# Mutating a nanobody against a bacterial Rieske protein

The target, a bacterial Rieske 2Fe-2S domain-containing protein: MTEYKKVCPASEIPEGEAVRVEVDGVPVALVRTEGEIYACHDVCTHEEVPLSEGDIEGTTIECWLHGSCFDLLTGQPTSLPATEPVAIYPVKIDGDDVLVAVDDKKG

The starting binder, a 112-residue nanobody: EVQLVESGGGLVQAGGSLRLSCVASGIIIEDYVMAWYRQPPGNERDWVATIRDDRTLYADSVKGRFTVSRDNAKNTLYLQMNSLEPEDTATYYCWDNARKIWGQGTLVTVSS

The two are predicted to dock like this:
Amino acid sequence: MTEYKKVCPASEIPEGEAVRVEVDGVPVALVRTEGEIYACHDVCTHEEVPLSEGDIEGTTIECWLHGSCFDLLTGQPTSLPATEPVAIYPVKIDGDDVLVAVDDKKG
Amino acid sequence: EVQLVESGGGLVQAGGSLRLSCVASGIIIEDYVMAWYRQPPGNERDWVATIRDDRTLYADSVKGRFTVSRDNAKNTLYLQMNSLEPEDTATYYCWDNARKIWGQGTLVTVSS
Repeated sequence: MTEYKKVCPASEIPEGEAVRVEVDGVPVALVRTEGEIYACHDVCTHEEVPLSEGDIEGTTIECWLHGSCFDLLTGQPTSLPATEPVAIYPVKIDGDDVLVAVDDKKG
Repeated sequence: EVQLVESGGGLVQAGGSLRLSCVASGIIIEDYVMAWYRQPPGNERDWVATIRDDRTLYADSVKGRFTVSRDNAKNTLYLQMNSLEPEDTATYYCWDNARKIWGQGTLVTVSS
């Protein structure tokens, strides 16, 4: 069974912005865009800067340092220079709680 | 141990069909973003298809011919490949996006 952890209230994630949280020691960017909440690893795969500080357009998040874009649906980079996908995590909303699953460490 | 194991590859004539399977062990793939990639001989790995919840996305070169799906009860990801063409010849890899785990690959050869 997927192990979801409560991370923050959904009401505290502004539309069009990203919020950094930590889930079991994993940095996660929570992104609200077009009414949905997505979760991705908060470190750009190209330059190790926080993606939560980047710009959001549709389902794309852009790293501010070199402009690498990532698709929040698939994790795939959509523009250079990044060539490796970013991790996308499952998200669930339970009332006002945002729940995220990062890793099944129990095996 | 954590593994993704692909199977179902082989030799097939152009126009034919194959179904690839990817069995996950040591992790639960339900709810996670899973994908298929392929590496043609002498080339880089190319994205083929992604499944996220009930949403599926495909590379333009395979749309309408390939279908990604999963069976959560069997912890297994599938790729149904129809109307195969010689340019579909590649080693196909299963990918767990969040955990950055690749399978070992299964070779598909499409002859004319």

The site ran along the target's Leu73–Gln76 and Val86–Pro90 segments, flanked by Tyr4 and Asp103. The nanobody met it with all three CDR loops and framework Trp47. Numbering is sequential along each chain, rather than by an antibody scheme.

All structures and effects on binding were computed, and none was measured. Each step was compared with the parent, the best design up to that point.

## Step 1

With Gly26Arg, Tyr32Phe and Arg99Lys, the binder was expected to bind less tightly. In the parent's CDR1, Gly26 had no steady contact and Tyr32 lay against target Pro90, while CDR3 Arg99 formed a salt bridge with target Asp103. Lysine kept the charge, but the variant could not be placed reliably, leaving the cause open.

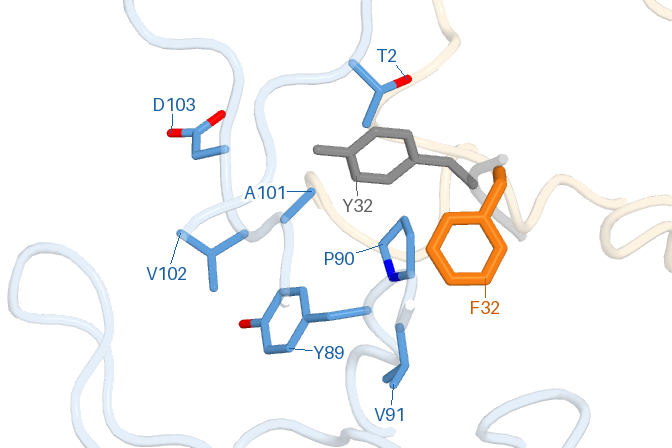
Tyr32Phe overlaid on the parent's pose near target Pro90, with the old side chain gray, the new one orange and target residues blue. Each close-up shows one of several predicted models, with close polar atoms joined by dashes; the text counts only contacts that most of the models share.

## Step 2

The predicted affinity of the Tyr32Asn, Val33Ile, Arg99Asn variant sank below the parent's. It gave up the ring on target Pro90 and the charge facing Asp103, and enlarged the CDR1 residue touching target Ile88. No dependable complex emerged to separate these effects.

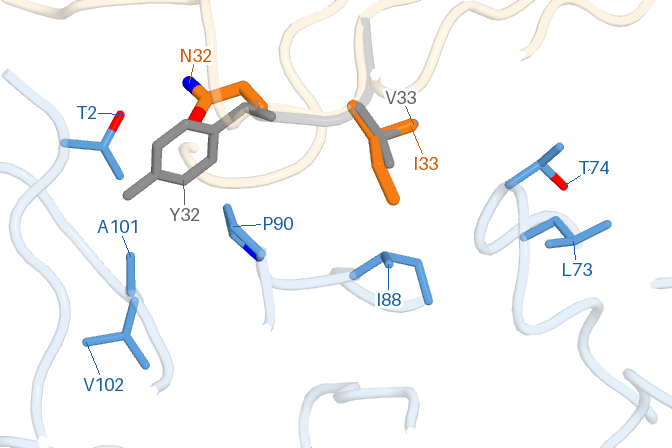
Val33Ile and Tyr32Asn on the parent's pose, near target Ile88 and Pro90.

## Step 3

Ala98Pro came next, and computed affinity worsened. CDR3 Ala98 had rested on target Tyr89. Proline can pack well against an aromatic ring but also constrains the backbone, and in this background the binding mode became uncertain.

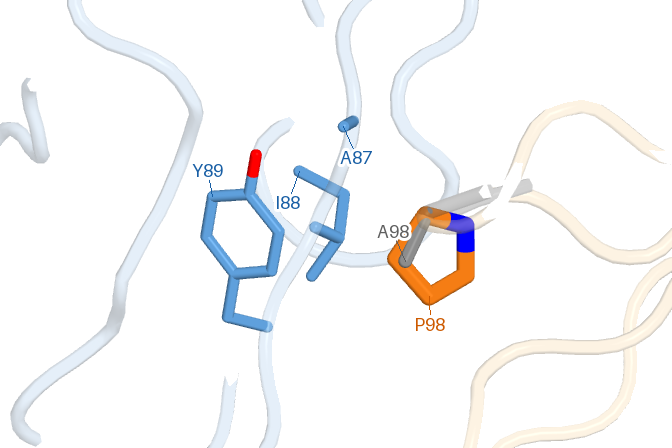
Ala98Pro beside target Ala87, Ile88 and Tyr89.

## Step 4

With Leu57Pro, Asn97Ser and Arg99Phe, the modelled binder gripped the target less well, in no clear orientation. CDR2 Leu57 had covered target Leu73 and Thr74. CDR3 Asn97 had hydrogen-bonded to the target backbone at Thr74, Val86 and Ile88, a span serine may be too short to bridge. Phe99 also removed the charge for the salt bridge.

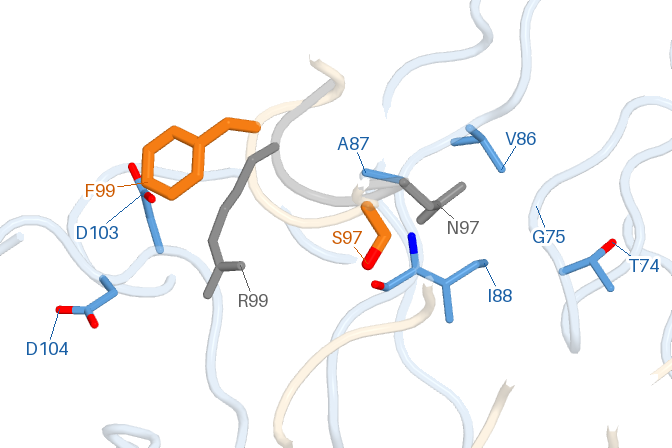
Asn97Ser and Arg99Phe on the parent's pose, near target Thr74, Val86, Ile88 and Asp103.

## Step 5

Introduced into the parent, Tyr32Asn, Leu57Arg and Arg99Asn produced a predicted loss in binding. Two hydrophobic residues, which had touched target Pro90 and the Leu73–Thr74 patch, became polar, and the partner of target Asp103 became neutral. Any of these could explain the poorly defined complex.

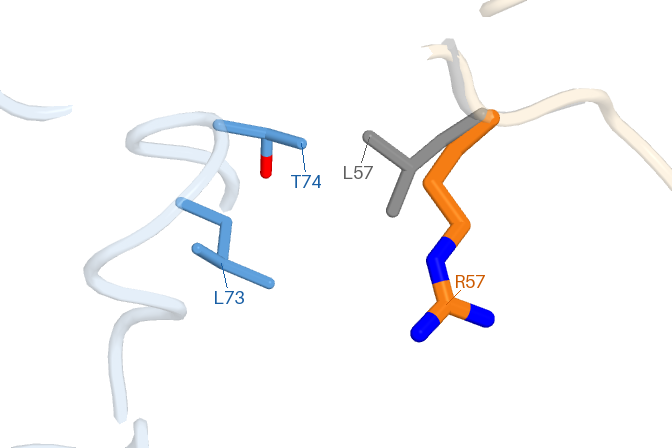
Leu57Arg on the parent's pose, beside target Leu73 and Thr74.

## Step 6

With Asn97Trp alone, the binder was expected to bind more weakly, and no convincing pose was found. A small amide can donate and accept hydrogen bonds close to the target backbone. The bulky indole probably could neither fit there nor replace those bonds.

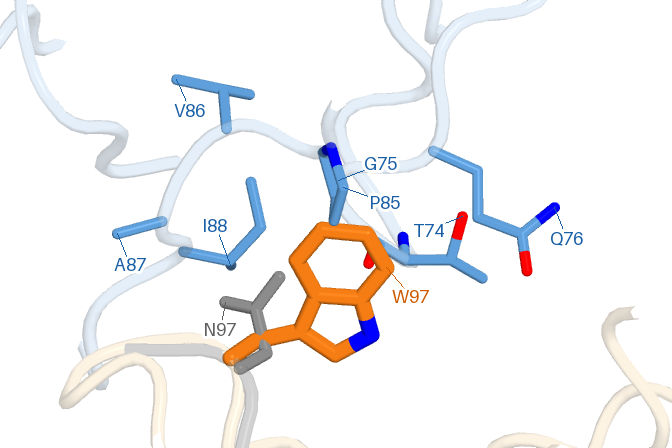
Asn97Trp on the parent's pose, among target Thr74, Val86, Ala87 and Ile88.

## Step 7

The Thr50Asn, Arg99Thr variant's affinity probably fell below the parent's. CDR2 Thr50 lost the methyl group that may have helped it pack against target Thr74, and position 99 lost its charge. With the placement unresolved, neither could be singled out.

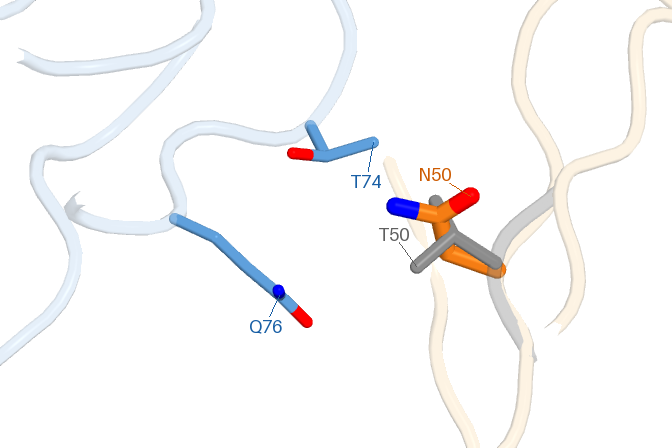
Thr50Asn on the parent's pose, near target Thr74 and Gln76.

## Step 8

Arg52Gln, Ala98Val and Lys100Ile were tried together, and predicted affinity declined. CDR2 Arg52 had lain across target Tyr38 and Leu73, which the shorter glutamine might not reach. In CDR3, branched side chains replaced Ala98, against target Tyr89, and Lys100, which only grazed target Pro85. The new contacts could not be established.

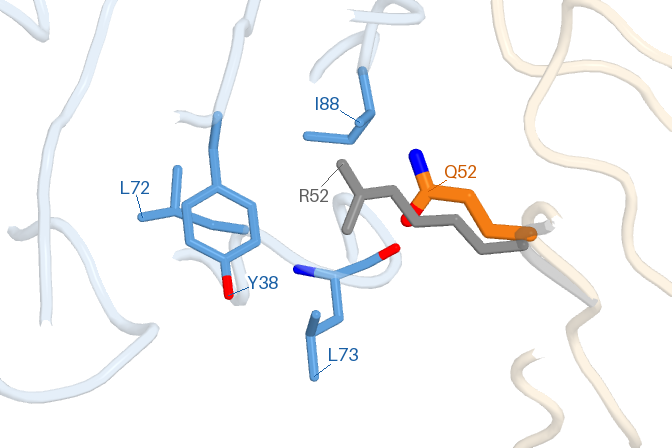
Arg52Gln on the parent's pose, near target Tyr38 and Leu73.

## Step 9

With Tyr32Phe and Ala98Pro, the modelled binder gripped the target better and became the parent. Phe32 kept target Pro90 and added Thr2, while Pro98 stayed on target Tyr89. Binder Asp31 gained a salt bridge to target Lys92, although Arg99 lost its bridge and Asn97 stopped packing against target Ile88.

Both mutations had appeared in losing variants. Since Ala98Pro had lost on its own, the proline's effect seemed to depend on removing the hydroxyl at position 32.

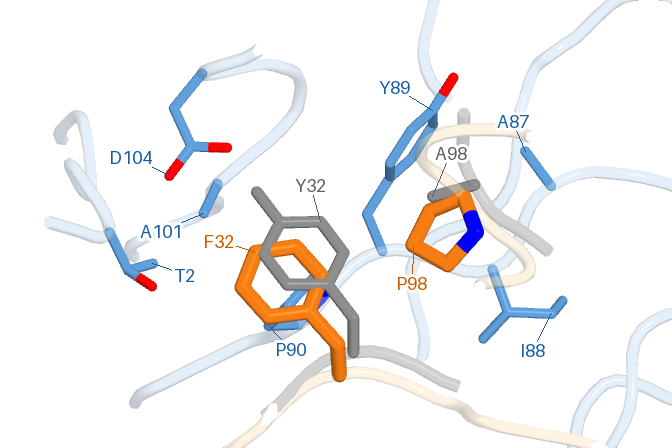
Tyr32Phe and Ala98Pro near target Thr2, Tyr89 and Pro90.

## Step 10

Introduced into the new parent, Asn97Trp produced a large predicted loss in binding. Asn97 had still been bonded to the same target backbone, and tryptophan again left no trustworthy pose, supporting a need for a compact polar group.

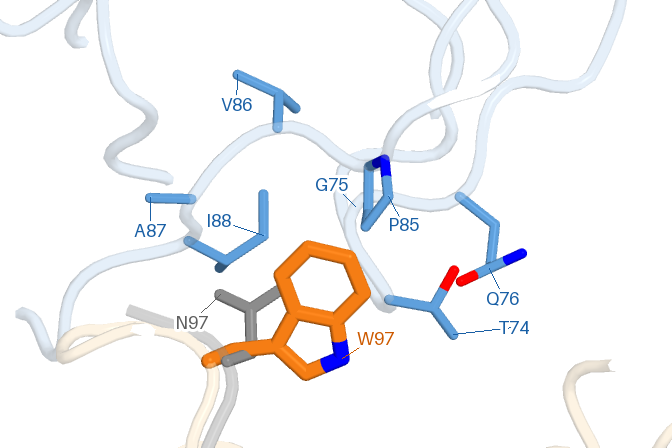
Asn97Trp on the parent's pose, near target Thr74, Val86 and Ile88.

## Step 11

With Phe32Ile, Leu57Arg and Arg99Tyr, the binder was expected to bind far less tightly. Arg99 had only brushed target Asp104, so losing the ring on target Thr2 and Pro90, or putting a charge beside Leu73, seemed likelier causes. The complex was too uncertain to confirm either.

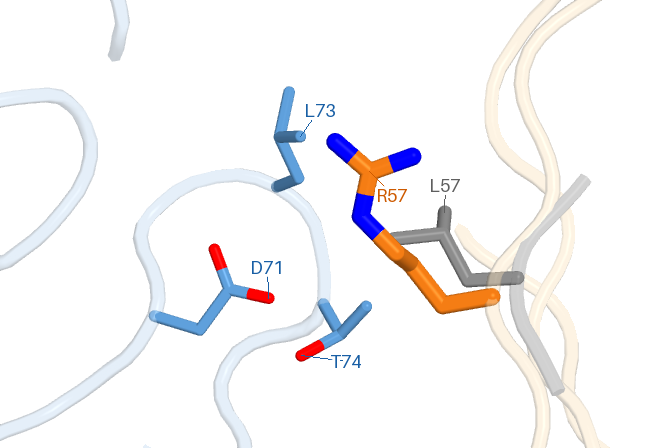
Leu57Arg near target Asp71, Leu73 and Thr74.

## Step 12

The Asp31Asn, Arg99Lys variant's predicted affinity dropped far below the parent's. CDR1 Asp31 had hydrogen-bonded to target Tyr4 and paired with Lys92, and a neutral amide cannot keep that ion pair. This may have mattered, but position 99 changed too, and no reliable arrangement emerged.

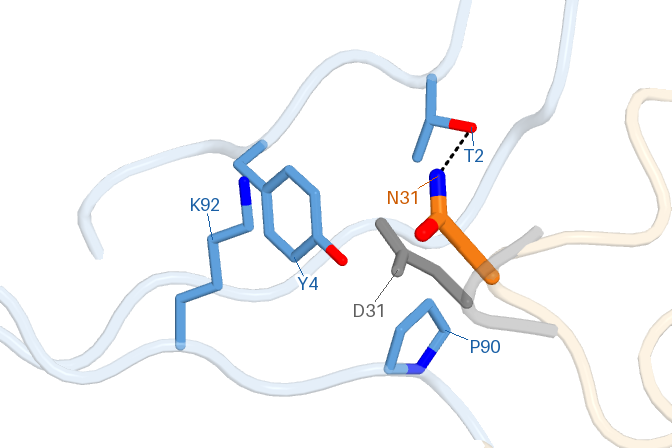
Asp31Asn near target Tyr4, Pro90 and Lys92.

## Step 13

Lys100Gln was made alone, and computed affinity improved, so it was carried forward. Lys100 had no steady contact, and Gln100 only lightly touched target Pro85, Val86 and Ala87. Elsewhere, binder Ile28 gained a backbone hydrogen bond to target Asp104, and Phe32 reached target Ala101 and Asp103. Asp31 lost its salt bridge, and Arg52 its bond to the target's Leu72 backbone. A neutral side chain may sit more easily by this nonpolar stretch, though its own contacts hardly explained the gain.

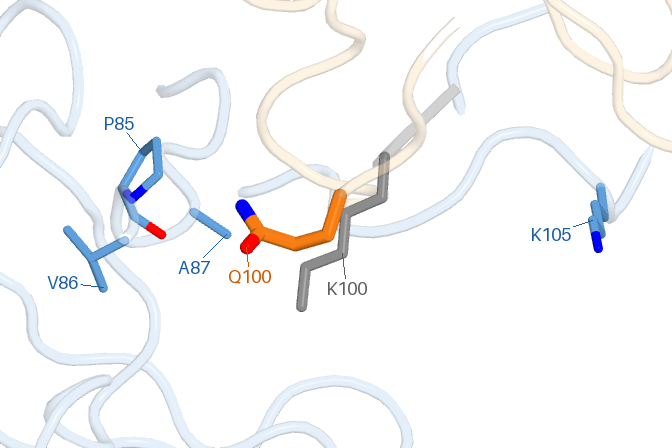
Lys100Gln beside target Pro85, Val86 and Ala87.

## Step 14

With Ile28Asp, Arg52Gln and Asn97Thr, the modelled binder gripped much worse and had no well-defined pose. CDR1 Ile28 had touched target Met1, and aspartate would bring a like charge near target Asp104. Arg52's hydrogen bond to the target's Leu73 backbone and Asn97's network were also at risk, so the blame could not be assigned.

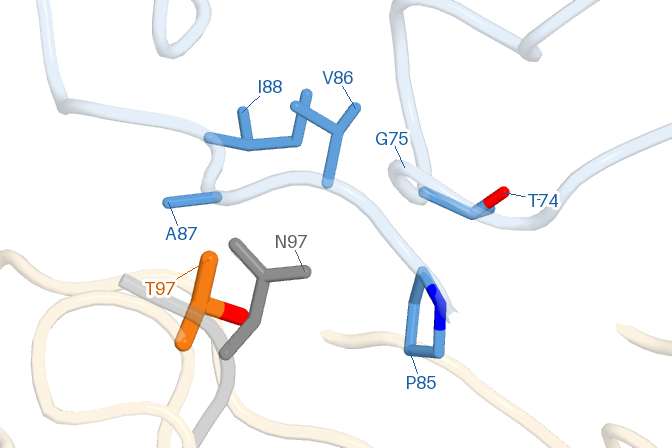
Asn97Thr near target Thr74, Val86 and Ile88.

## Step 15

Introduced into the parent, Trp95Arg produced a large predicted loss in binding. Trp95, at the base of CDR3, had packed against target Pro85. Aromatic faces suit proline rings, and a flexible, charged arginine probably could not substitute, though the variant's own placement was unclear.

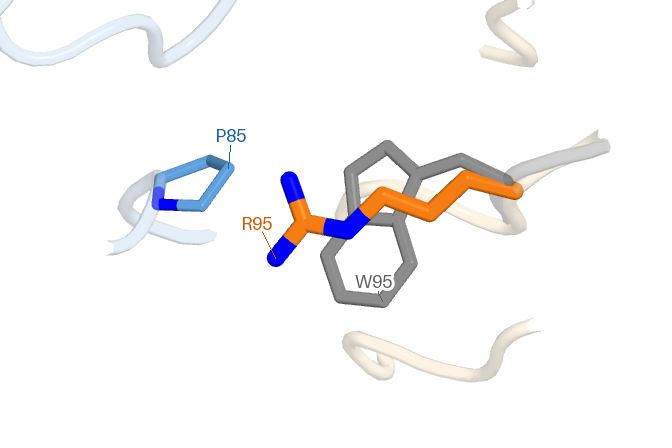
Trp95Arg on the parent's pose, beside target Pro85.

## Step 16

With Glu30Ser, Asp31His and Arg99Pro, the binder was expected to bind far more tightly, and all three were kept. The pose shifted. In CDR1, Ser30 hydrogen-bonded to target Asp104, where Glu30 had made a backbone bond to Thr2. His31 gave up Asp31's contacts with target Thr2, Tyr4 and Pro90 and merely skimmed Asp104. Pro99 traded Arg99's salt bridge with target Asp104 for packing against Asp103 and Lys105.

Binder Ile27 gained target Lys105, Ile28 lost its hold on Met1 and Asp104, and Phe32 left Thr2 for Ile88 and Tyr89. Removing two acids may have eased the approach to the target's aspartates, and consecutive prolines may have stiffened CDR3, but no mutation was isolated.

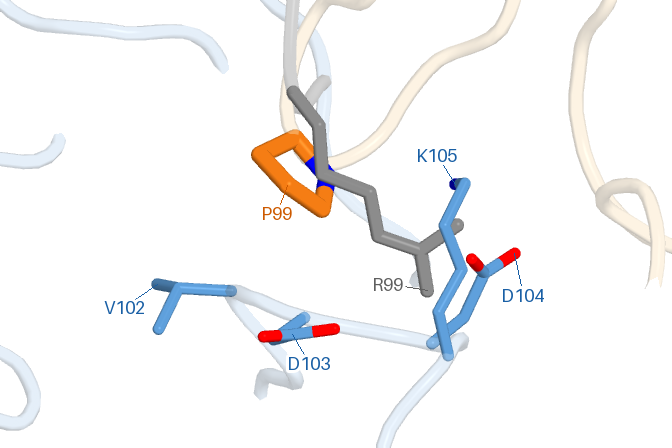
Arg99Pro near target Val102, Asp103, Asp104 and Lys105.

## Step 17

The Thr50Ile, Leu57Met, Pro99Thr variant's predicted affinity sank far below the parent's. Thr50 had packed against target Thr74, which Leu57 now scarcely touched. Crowding from isoleucine or loss of the proline against target Asp103 and Lys105 were both plausible causes, with no credible pose to decide between them.

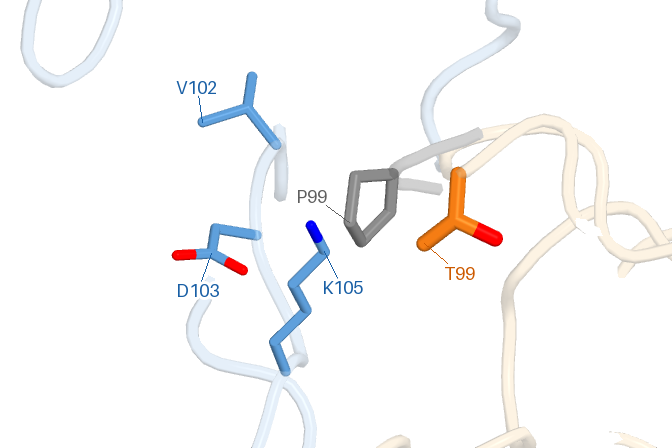
Pro99Thr near target Val102, Asp103 and Lys105.

## What this target wants

The best design came from step 16 and carried Glu30Ser, Asp31His, Tyr32Phe, Ala98Pro, Arg99Pro and Lys100Gln. It was predicted to bind far better than the start, with a confidently modelled interface.

Its sequence: EVQLVESGGGLVQAGGSLRLSCVASGIIISHFVMAWYRQPPGNERDWVATIRDDRTLYADSVKGRFTVSRDNAKNTLYLQMNSLEPEDTATYYCWDNPPQIWGQGTLVTVSS

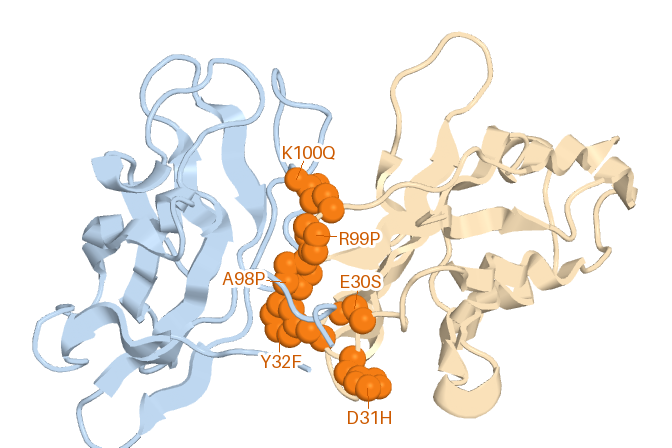
The final complex, with the target pale blue, the binder pale orange and side chains that differ from the start as orange spheres.

The predictions favored rings and nonpolar groups along the target's Pro85–Pro90 stretch. Binder Trp95, Tyr37 and Trp102 met Pro85, while Phe32, Val33 and Pro98 together covered Ile88 through Pro90. Between them, the small amide of Asn97 bonded to the target's Ile88 backbone, and neutral Gln100 was preferred to lysine beside Ala87. Binder Trp47, Thr50 and Arg52 held the target's Leu73–Gln76 loop.

At the target's charged tail, the favored design combined proline packing from positions 98 and 99 with a Ser30 hydrogen bond to Asp104 and an Asp96 salt bridge to Lys105. The original salt bridge from Arg99 was dispensable.

The predictions argued most directly against tryptophan's bulk at 97, arginine at 95, and proline at 98 with Tyr32 still present. Changing positions 50, 52 or 57, or removing the ring at 32, also went with weaker predicted binding, but only alongside other mutations, so those cautions are less certain.